Target, a response regulator receiver protein from Alphaproteobacteria: MRLERLAYVDDDPDIREIARFALVELGGLDVRCWSGGAAFLAAAHDAWMPQMVLLDLGMPGLSGAEVVAAMRRDPTLRTVPVLVLTAVPDPARAVEGLGGVAGWLAKPFDPLRLAAAVRAVWVGREAQ

Starting design, a 90-residue minibinder: SNVSLPEFKARVVEVIQAGFNELLDRQAKEEIDEEKFEALVKRTADLIEELRPKDGDPERVRFLEGALDFMRKVFRWRFDAYLAELAARQ

The predicted pose of the binder on its target:
């Protein structure tokens, strides 16, 4: 199945707009954004179901780890792959124990290559 | 106005890409400060503006203005990260 629907969760409004333009206008993806994990988890995902979630780890309120844990407990979201976005010095260590994320990207990411990076993760996941 | 919408978008993106590649190159060489950064942003914006449709087609105008906003945010974000990296080296 081709990647079409992507959720982007990040509390920084400028980075959300950068990502939206990069993923929608440059990448041709159908993207919905949330300013926080609680809003994302509270949304009804029955009419529009994300195939992948791009998730900022450094959000105030619910941490990225808490969002991933909540997704894994939700029968609707438990199998949706998560690609983590993070500015921490050791991203591999930061994602350790998150319950099997699909990968990570360092921030600042290259917005001009973001859609290709996301699709590469999606294709690699399907090949498993 | 005779260029397809996808081709118009591609031309705008090529200008952004070229400007961004120049930013990365100058950062790698440590040959960029705030003044030079602002000049690069202005030159990139001017090149995008040269693509503005003469007929004022609303869809192309909306894309172009969104692309200008995107470029300004992306370049600023990348440059601010560079400044933070330099400061961390003391």
């Amino acid at each position: 199945m081709r990647l079409e629907r992507l959720a982007y969760v990040d509390d920084d409004p400028d980075i959300r707009e950068i990502a939206r333009f990069a993923l929608v206008e440059l990448g041709g993806l159908d993207v919905r954004c949330w300013s926080g994990g609680a809003a994302f988890l509270a949304a009804a995902h029955d009419a529009w179901m994300p195939q992948m979630v791009l998730l900022d780890l450094g959000m105030p309120g619910l941490s990225g780890a808490e969002v991933v844990a909540a997704m894994r407990r939700d029968p609707t979201l438990r199998t949706v792959p998560v690609l983590v976005l993070t500015a921490v010095p050791d991203p591999a260590r930061a994602v350790e124990g998150l319950g099997g994320v699909a990968g990570w990207l360092a921030k600042p990411f290259d917005p001009l290559r973001l859609a290709a990076a996301v699709r590469a993760v999606w294709v690699g996941r399907e090949a498993q | 106005s005779n260029v397809s919408l996808p081709e118009f978008k591609a031309r705008v993106v090529e200008v952004i890409q070229a400007g961004f590649n120049e930013l990365l190159d100058r950062q790698a060489k440590e040959e960029i400060d705030e003044e030079k950064f602002e000049a690069l942003v202005k030159r990139t914006a001017d090149l995008i503006e040269e693509l503005r449709p003469k007929d004022g087609d609303p869809e192309r105008v909306r894309f172009l203005e969104g692309a200008l906003d995107f470029m300004r945010k992306v370049f600023r974000w990348r440059f601010d990260a560079y400044l933070a990296e330099l400061a961390a080296r003391q």

The site combines helical residues of the target (Asp14, Ile15, Glu17, Ile18, Phe21, Ala22, Glu25, Leu26, Pro111 and Leu112) with a loop running from Lys107 through Pro108 and Phe109 to Asp110. The binder's third helix lies across it, presenting Phe63, Ala67, Phe70, Lys73, Val74, Trp77 and Ala81. From the binder's first helix, Ile16, Gln17 and Phe20 meet target Leu112, and Lys9 pairs with target Glu25.

All structures here are computed, and every verdict on binding is a prediction drawn from them, not a measurement. Each variant makes one change to the baseline, the best design up to that point.

For the W77F variant, the predicted strength of binding shrinks. In the third helix, Trp77 spans target Ile15 and loop residues Lys107, Pro108 and Phe109. The smaller phenylalanine meets only the target's helix, at Asp14, Ile15 and Ile18, and binder Ala81 also loses Pro108. Letting go of the loop is the likely cost.

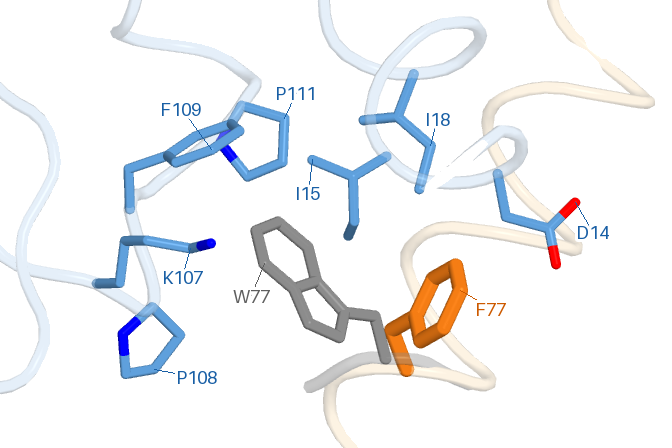
W77F, with the old side chain in gray, the new one in orange and target residues, including Ile15 and Lys107 to Phe109, in blue. Here and below, any dashes link polar atoms that lie close in one sampled model; the text follows the consensus of the predictions, so the two can differ.

The model suggests that R78W leaves affinity for the target higher than before. Arg78, next along the helix, only grazes target Pro108. Tryptophan rests against Pro108 and Phe109 and hydrogen bonds to the Phe109 backbone, while binder Lys73 picks up target Glu17. A broad, rigid ring with an NH donor seems to suit a loop offering both nonpolar surface and accessible backbone. R78W joins the baseline.

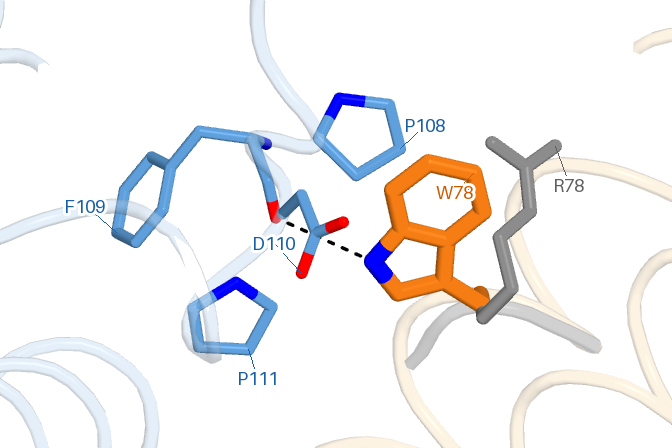
R78W beside target Pro108, Phe109, Asp110 and Pro111.

When W77F is made on this new baseline, predicted binding deteriorates sharply. Trp77 here touches target Ile18 as well as Ile15 and the loop, whereas phenylalanine keeps only Ile15. Binder Trp78 gains target Pro111 but loses its hydrogen bond, and Ala81 again leaves Pro108. The neighboring tryptophan apparently cannot stand in for Trp77 and may depend on it for positioning.

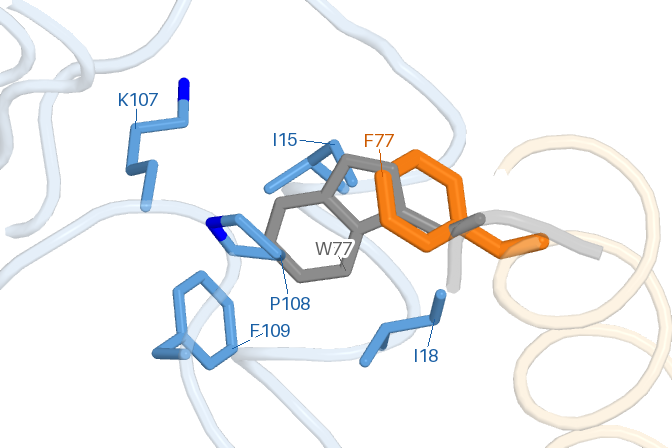
W77F on the Trp78 baseline, with target Ile15, Ile18 and Lys107 to Phe109.

With W77I, the binder's modeled hold on the target is much looser. The short, branched side chain just brushes target Ile15 and Ile18 and misses the loop. Binder Phe70 also loses target Ala22, and Lys73 loses Asp14 and Glu17. Hydrophobic character without reach appears insufficient here.

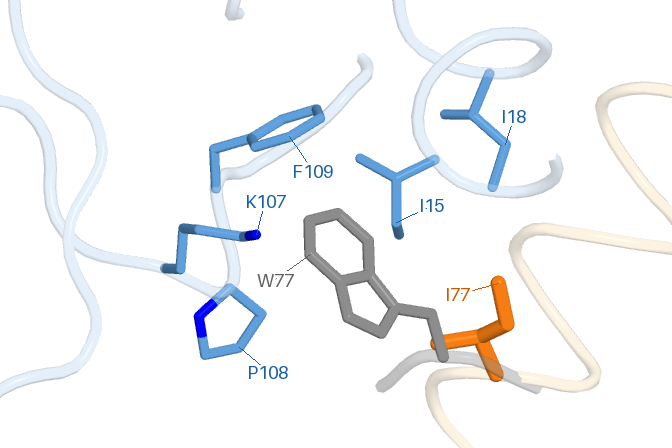
W77I among target Ile15, Ile18 and Lys107 to Phe109.

The prediction for W77E is that binding deteriorates. Glutamate stays against target Ile15 and Ile18, but gives up the loop and brings a negative charge near target Asp12 and Asp14. Binder Phe20 gains target Asp110 and Pro111, though the contacts do not clearly explain why this change costs less than isoleucine.

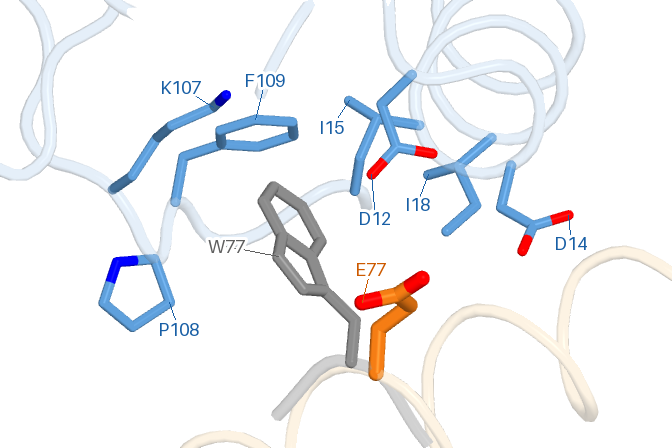
W77E with target Asp12, Asp14, Ile15, Ile18 and Lys107 to Phe109.

Under W77Y, computed affinity for the target goes down. Tyrosine retains target Ile15, Ile18 and Pro108, but not Lys107 or Phe109, and binder Lys73 loses target Asp14 and Glu17. Every replacement so far gives up Lys107 and Phe109, suggesting that it takes tryptophan's double ring to bridge the target's helix and loop fully.

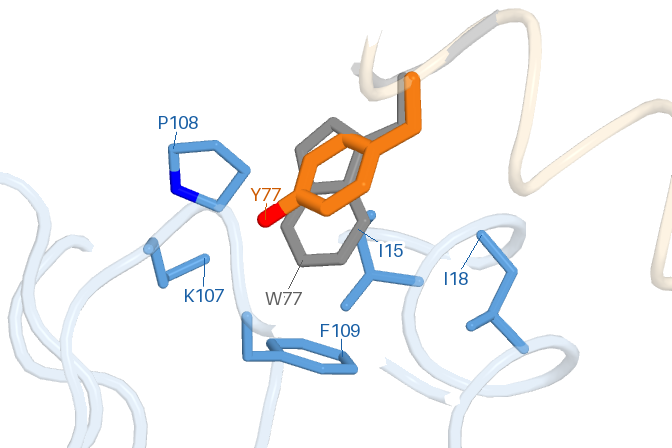
W77Y near target Ile15, Ile18 and Lys107 to Phe109.

For the F70Y variant, the predicted strength of binding shrinks greatly. Phe70 sits mid-interface among target Ile18, Phe21, Ala22, Leu26, Pro111 and Leu112, and tyrosine touches the same set. Its hydroxyl is probably hard to accommodate in so nonpolar a pocket. Elsewhere, binder Ile16 loses target Leu112 and Trp78 loses its hydrogen bond; a new salt bridge from Lys73 to target Asp14 does not make up the difference.

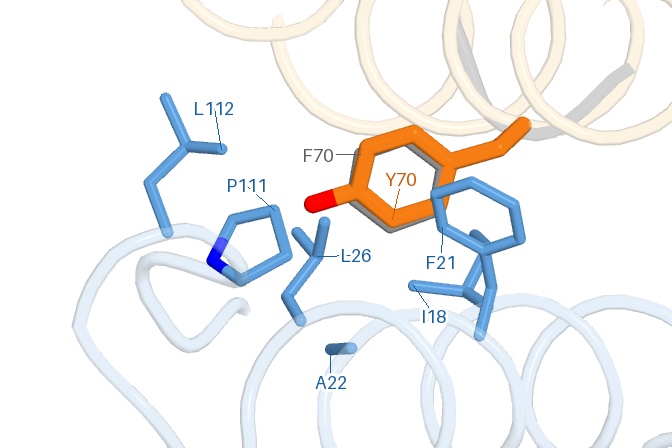
F70Y surrounded by target Ile18, Phe21, Ala22, Leu26, Pro111 and Leu112.

The model suggests that K9N leaves affinity about where it was. Lys9, in the first helix, forms a salt bridge with target Glu25, while asparagine makes no lasting contact. The pair seems to contribute little, as is common for charges exposed to water. The baseline keeps lysine.

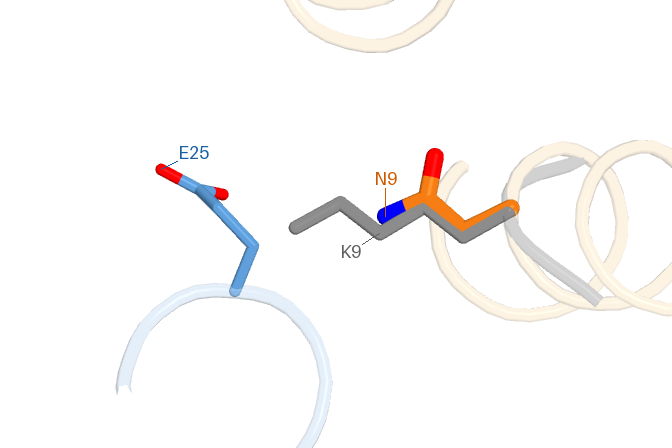
K9N and target Glu25.

With K9R, predicted binding is essentially unchanged from the baseline. Arginine preserves the salt bridge to target Glu25. Since neither removing the bridge nor remaking it matters much, position 9 looks permissive, and Lys9 stays.

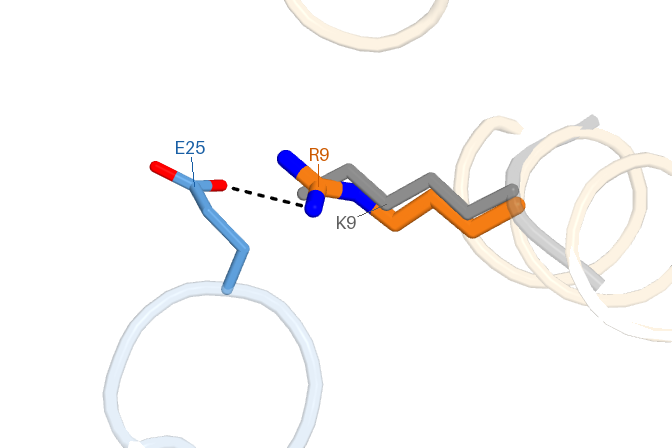
K9R and target Glu25.

K73I makes the modeled hold on the target far looser. Lys73, in the third helix, lies against target Asp14, Glu17 and Ile18, and so does isoleucine. What disappears is a positive charge beside two acidic side chains, and binder Asp69 now sits close to the like-charged target Glu17. Lysine plausibly offsets this acidic cluster even without a steady salt bridge.

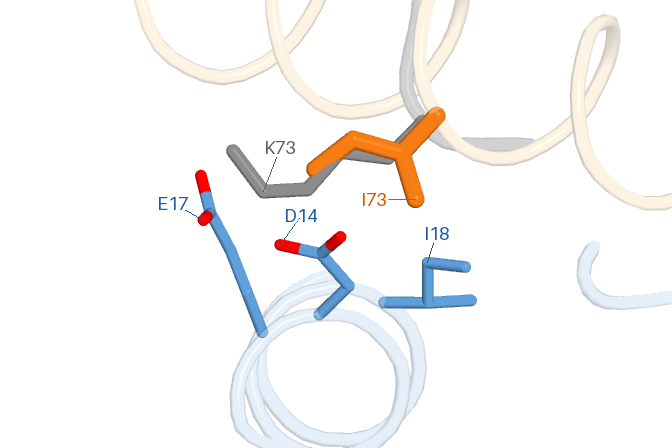
K73I beside target Asp14, Glu17 and Ile18.

The forecast for F63P is that binding deteriorates severely. Phe63 covers target Phe21, Glu25 and Leu26, whereas proline only skims Phe21 and Glu25. Proline also lacks the backbone NH that helical hydrogen bonding uses, so it may distort the third helix. Consistent with that, contacts change farther along, where binder Trp77 loses target Lys107.

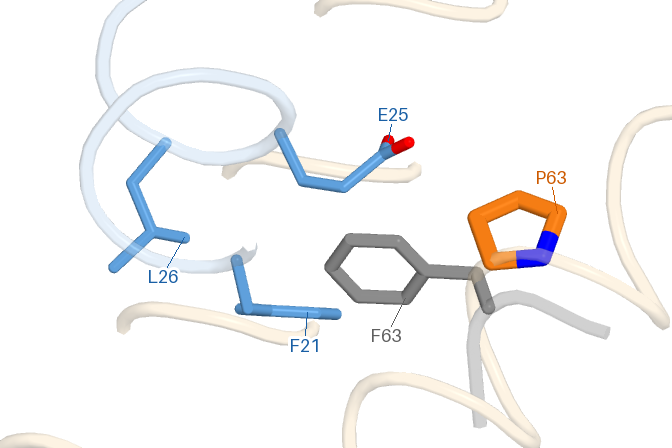
F63P with target Phe21, Glu25 and Leu26.

Under F63M, expected affinity goes down. Methionine suits a helix but keeps only target Phe21, and a new salt bridge from binder Arg62 to target Glu25 does not compensate. A flexible chain probably covers this patch less well than a flat ring.

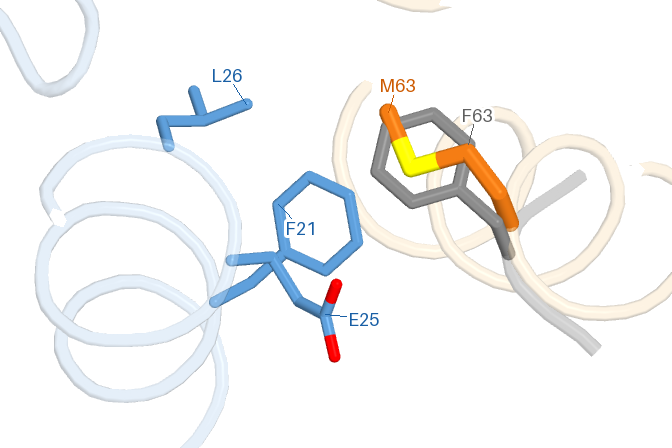
F63M with target Phe21, Glu25 and Leu26.

For the F70W variant, the predicted strength of binding falls steeply. Tryptophan keeps all of phenylalanine's partners and even hydrogen bonds to the backbone of target Ile18. However, binder Trp77 loses target Lys107 and Ala81 loses Pro108. Together with the tyrosine result, this suggests a snug pocket where extra bulk or polarity disturbs the fit nearby.

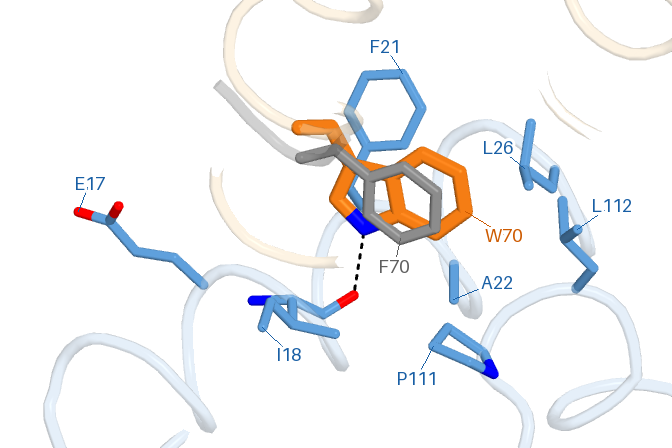
F70W with target Glu17, Ile18, Phe21, Ala22, Leu26, Pro111 and Leu112.

The model suggests that V74M leaves affinity higher than before. Val74, one helical turn from Phe70, touches target Ile18 and Pro111. Methionine keeps both and extends to Leu112, while binder Trp78 adds target Asp110. The longer, unbranched chain likely fills nonpolar space that valine leaves open, and it is also more at home in a helix. V74M joins R78W in the baseline.

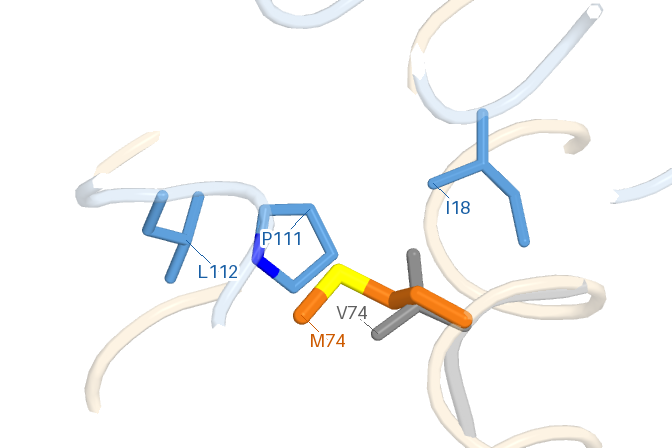
V74M among target Ile18, Pro111 and Leu112.

With A67R, predicted binding deteriorates relative to that baseline. Ala67, in the third helix, sits against target Phe21. Arginine trades this contact for a salt bridge with target Glu25, and the binder shifts on the target. Binder Val13 and Ile16 move onto Phe21, but Phe63 loses Phe21 and Leu26, and Ile16 leaves Leu112. The small alanine probably lets the helix sit close.

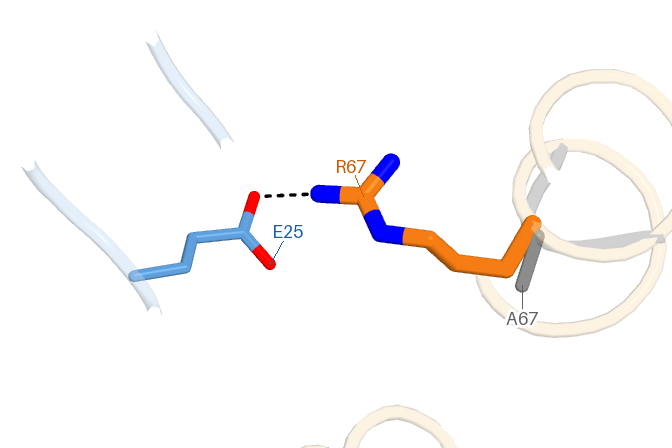
A67R and target Glu25, with the old binder overlaid on the new pose.

Under F63W, the modeled hold on the target is neither appreciably tighter nor looser. Phe63 in this baseline touches target Phe21 and Leu26. Tryptophan keeps Phe21 and exchanges Leu26 for Glu25, to which it hydrogen bonds. Given the proline and methionine results, an aromatic ring against Phe21 seems to be what counts. Phe63 is retained.

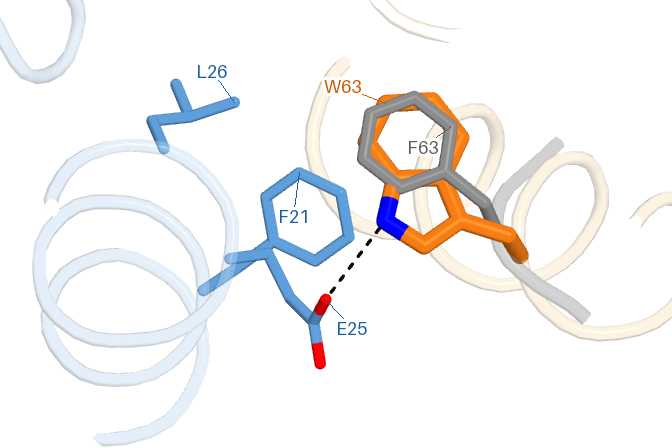
F63W with target Phe21, Glu25 and Leu26.

For V13T, the prediction is that binding holds steady. Val13, in the first helix, makes only glancing contact with target Leu26 and Leu112, as does the similarly shaped threonine. The salt bridge from binder Lys9 to target Glu25 reappears without evident benefit. This edge position seems to tolerate a hydroxyl, and the baseline keeps valine.

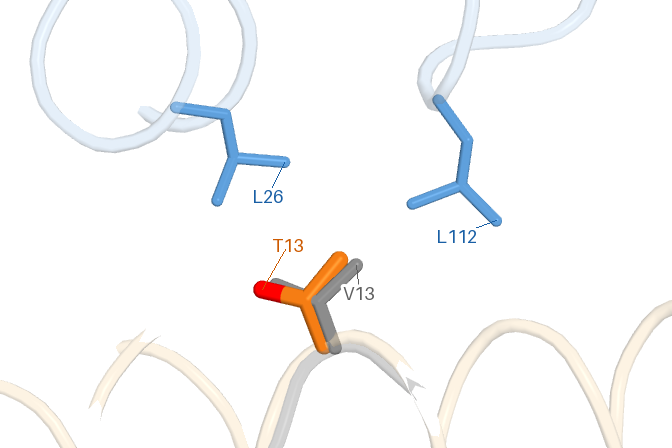
V13T near target Leu26 and Leu112.

The best design overall carries R78W and V74M. It is predicted to bind far better than the starting design, with a confidently modeled interface.

Final design: SNVSLPEFKARVVEVIQAGFNELLDRQAKEEIDEEKFEALVKRTADLIEELRPKDGDPERVRFLEGALDFMRKMFRWWFDAYLAELAARQ

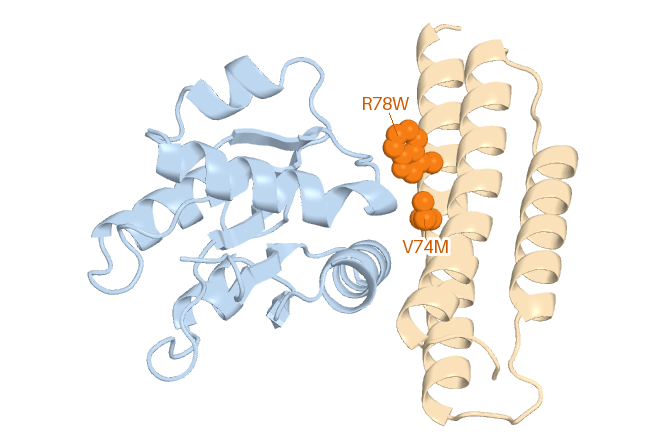
The whole final complex, with the target in pale blue, the binder in pale orange and the side chains that differ from the start as orange spheres.

The predictions favor a binder that lays a largely nonpolar helical face across this target's helices and onto its loop. At the center, they favor phenylalanine at binder position 70, with methionine at 74 reaching target Ile18, Pro111 and Leu112. At the loop, they favor tryptophan at both 77 and 78, the first bridging from target Ile15 to Lys107, Pro108 and Phe109, the second hydrogen bonding to the Phe109 backbone. Target Phe21 is best met by an aromatic ring at 63 and a small residue at 67, and the acidic Asp14 and Glu17 by lysine at 73. Binder Ile16, Gln17 and Phe20 also touch target Leu112, and Ala81 touches Pro108, but their importance is untested. Positions 9 and 13 appear to allow some latitude.

The predictions argue against a smaller or acidic residue at 77, a larger or more polar ring at 70, loss of the charge at 73, and proline or methionine at 63. They also give no reason to trade nonpolar packing for a salt bridge to target Glu25.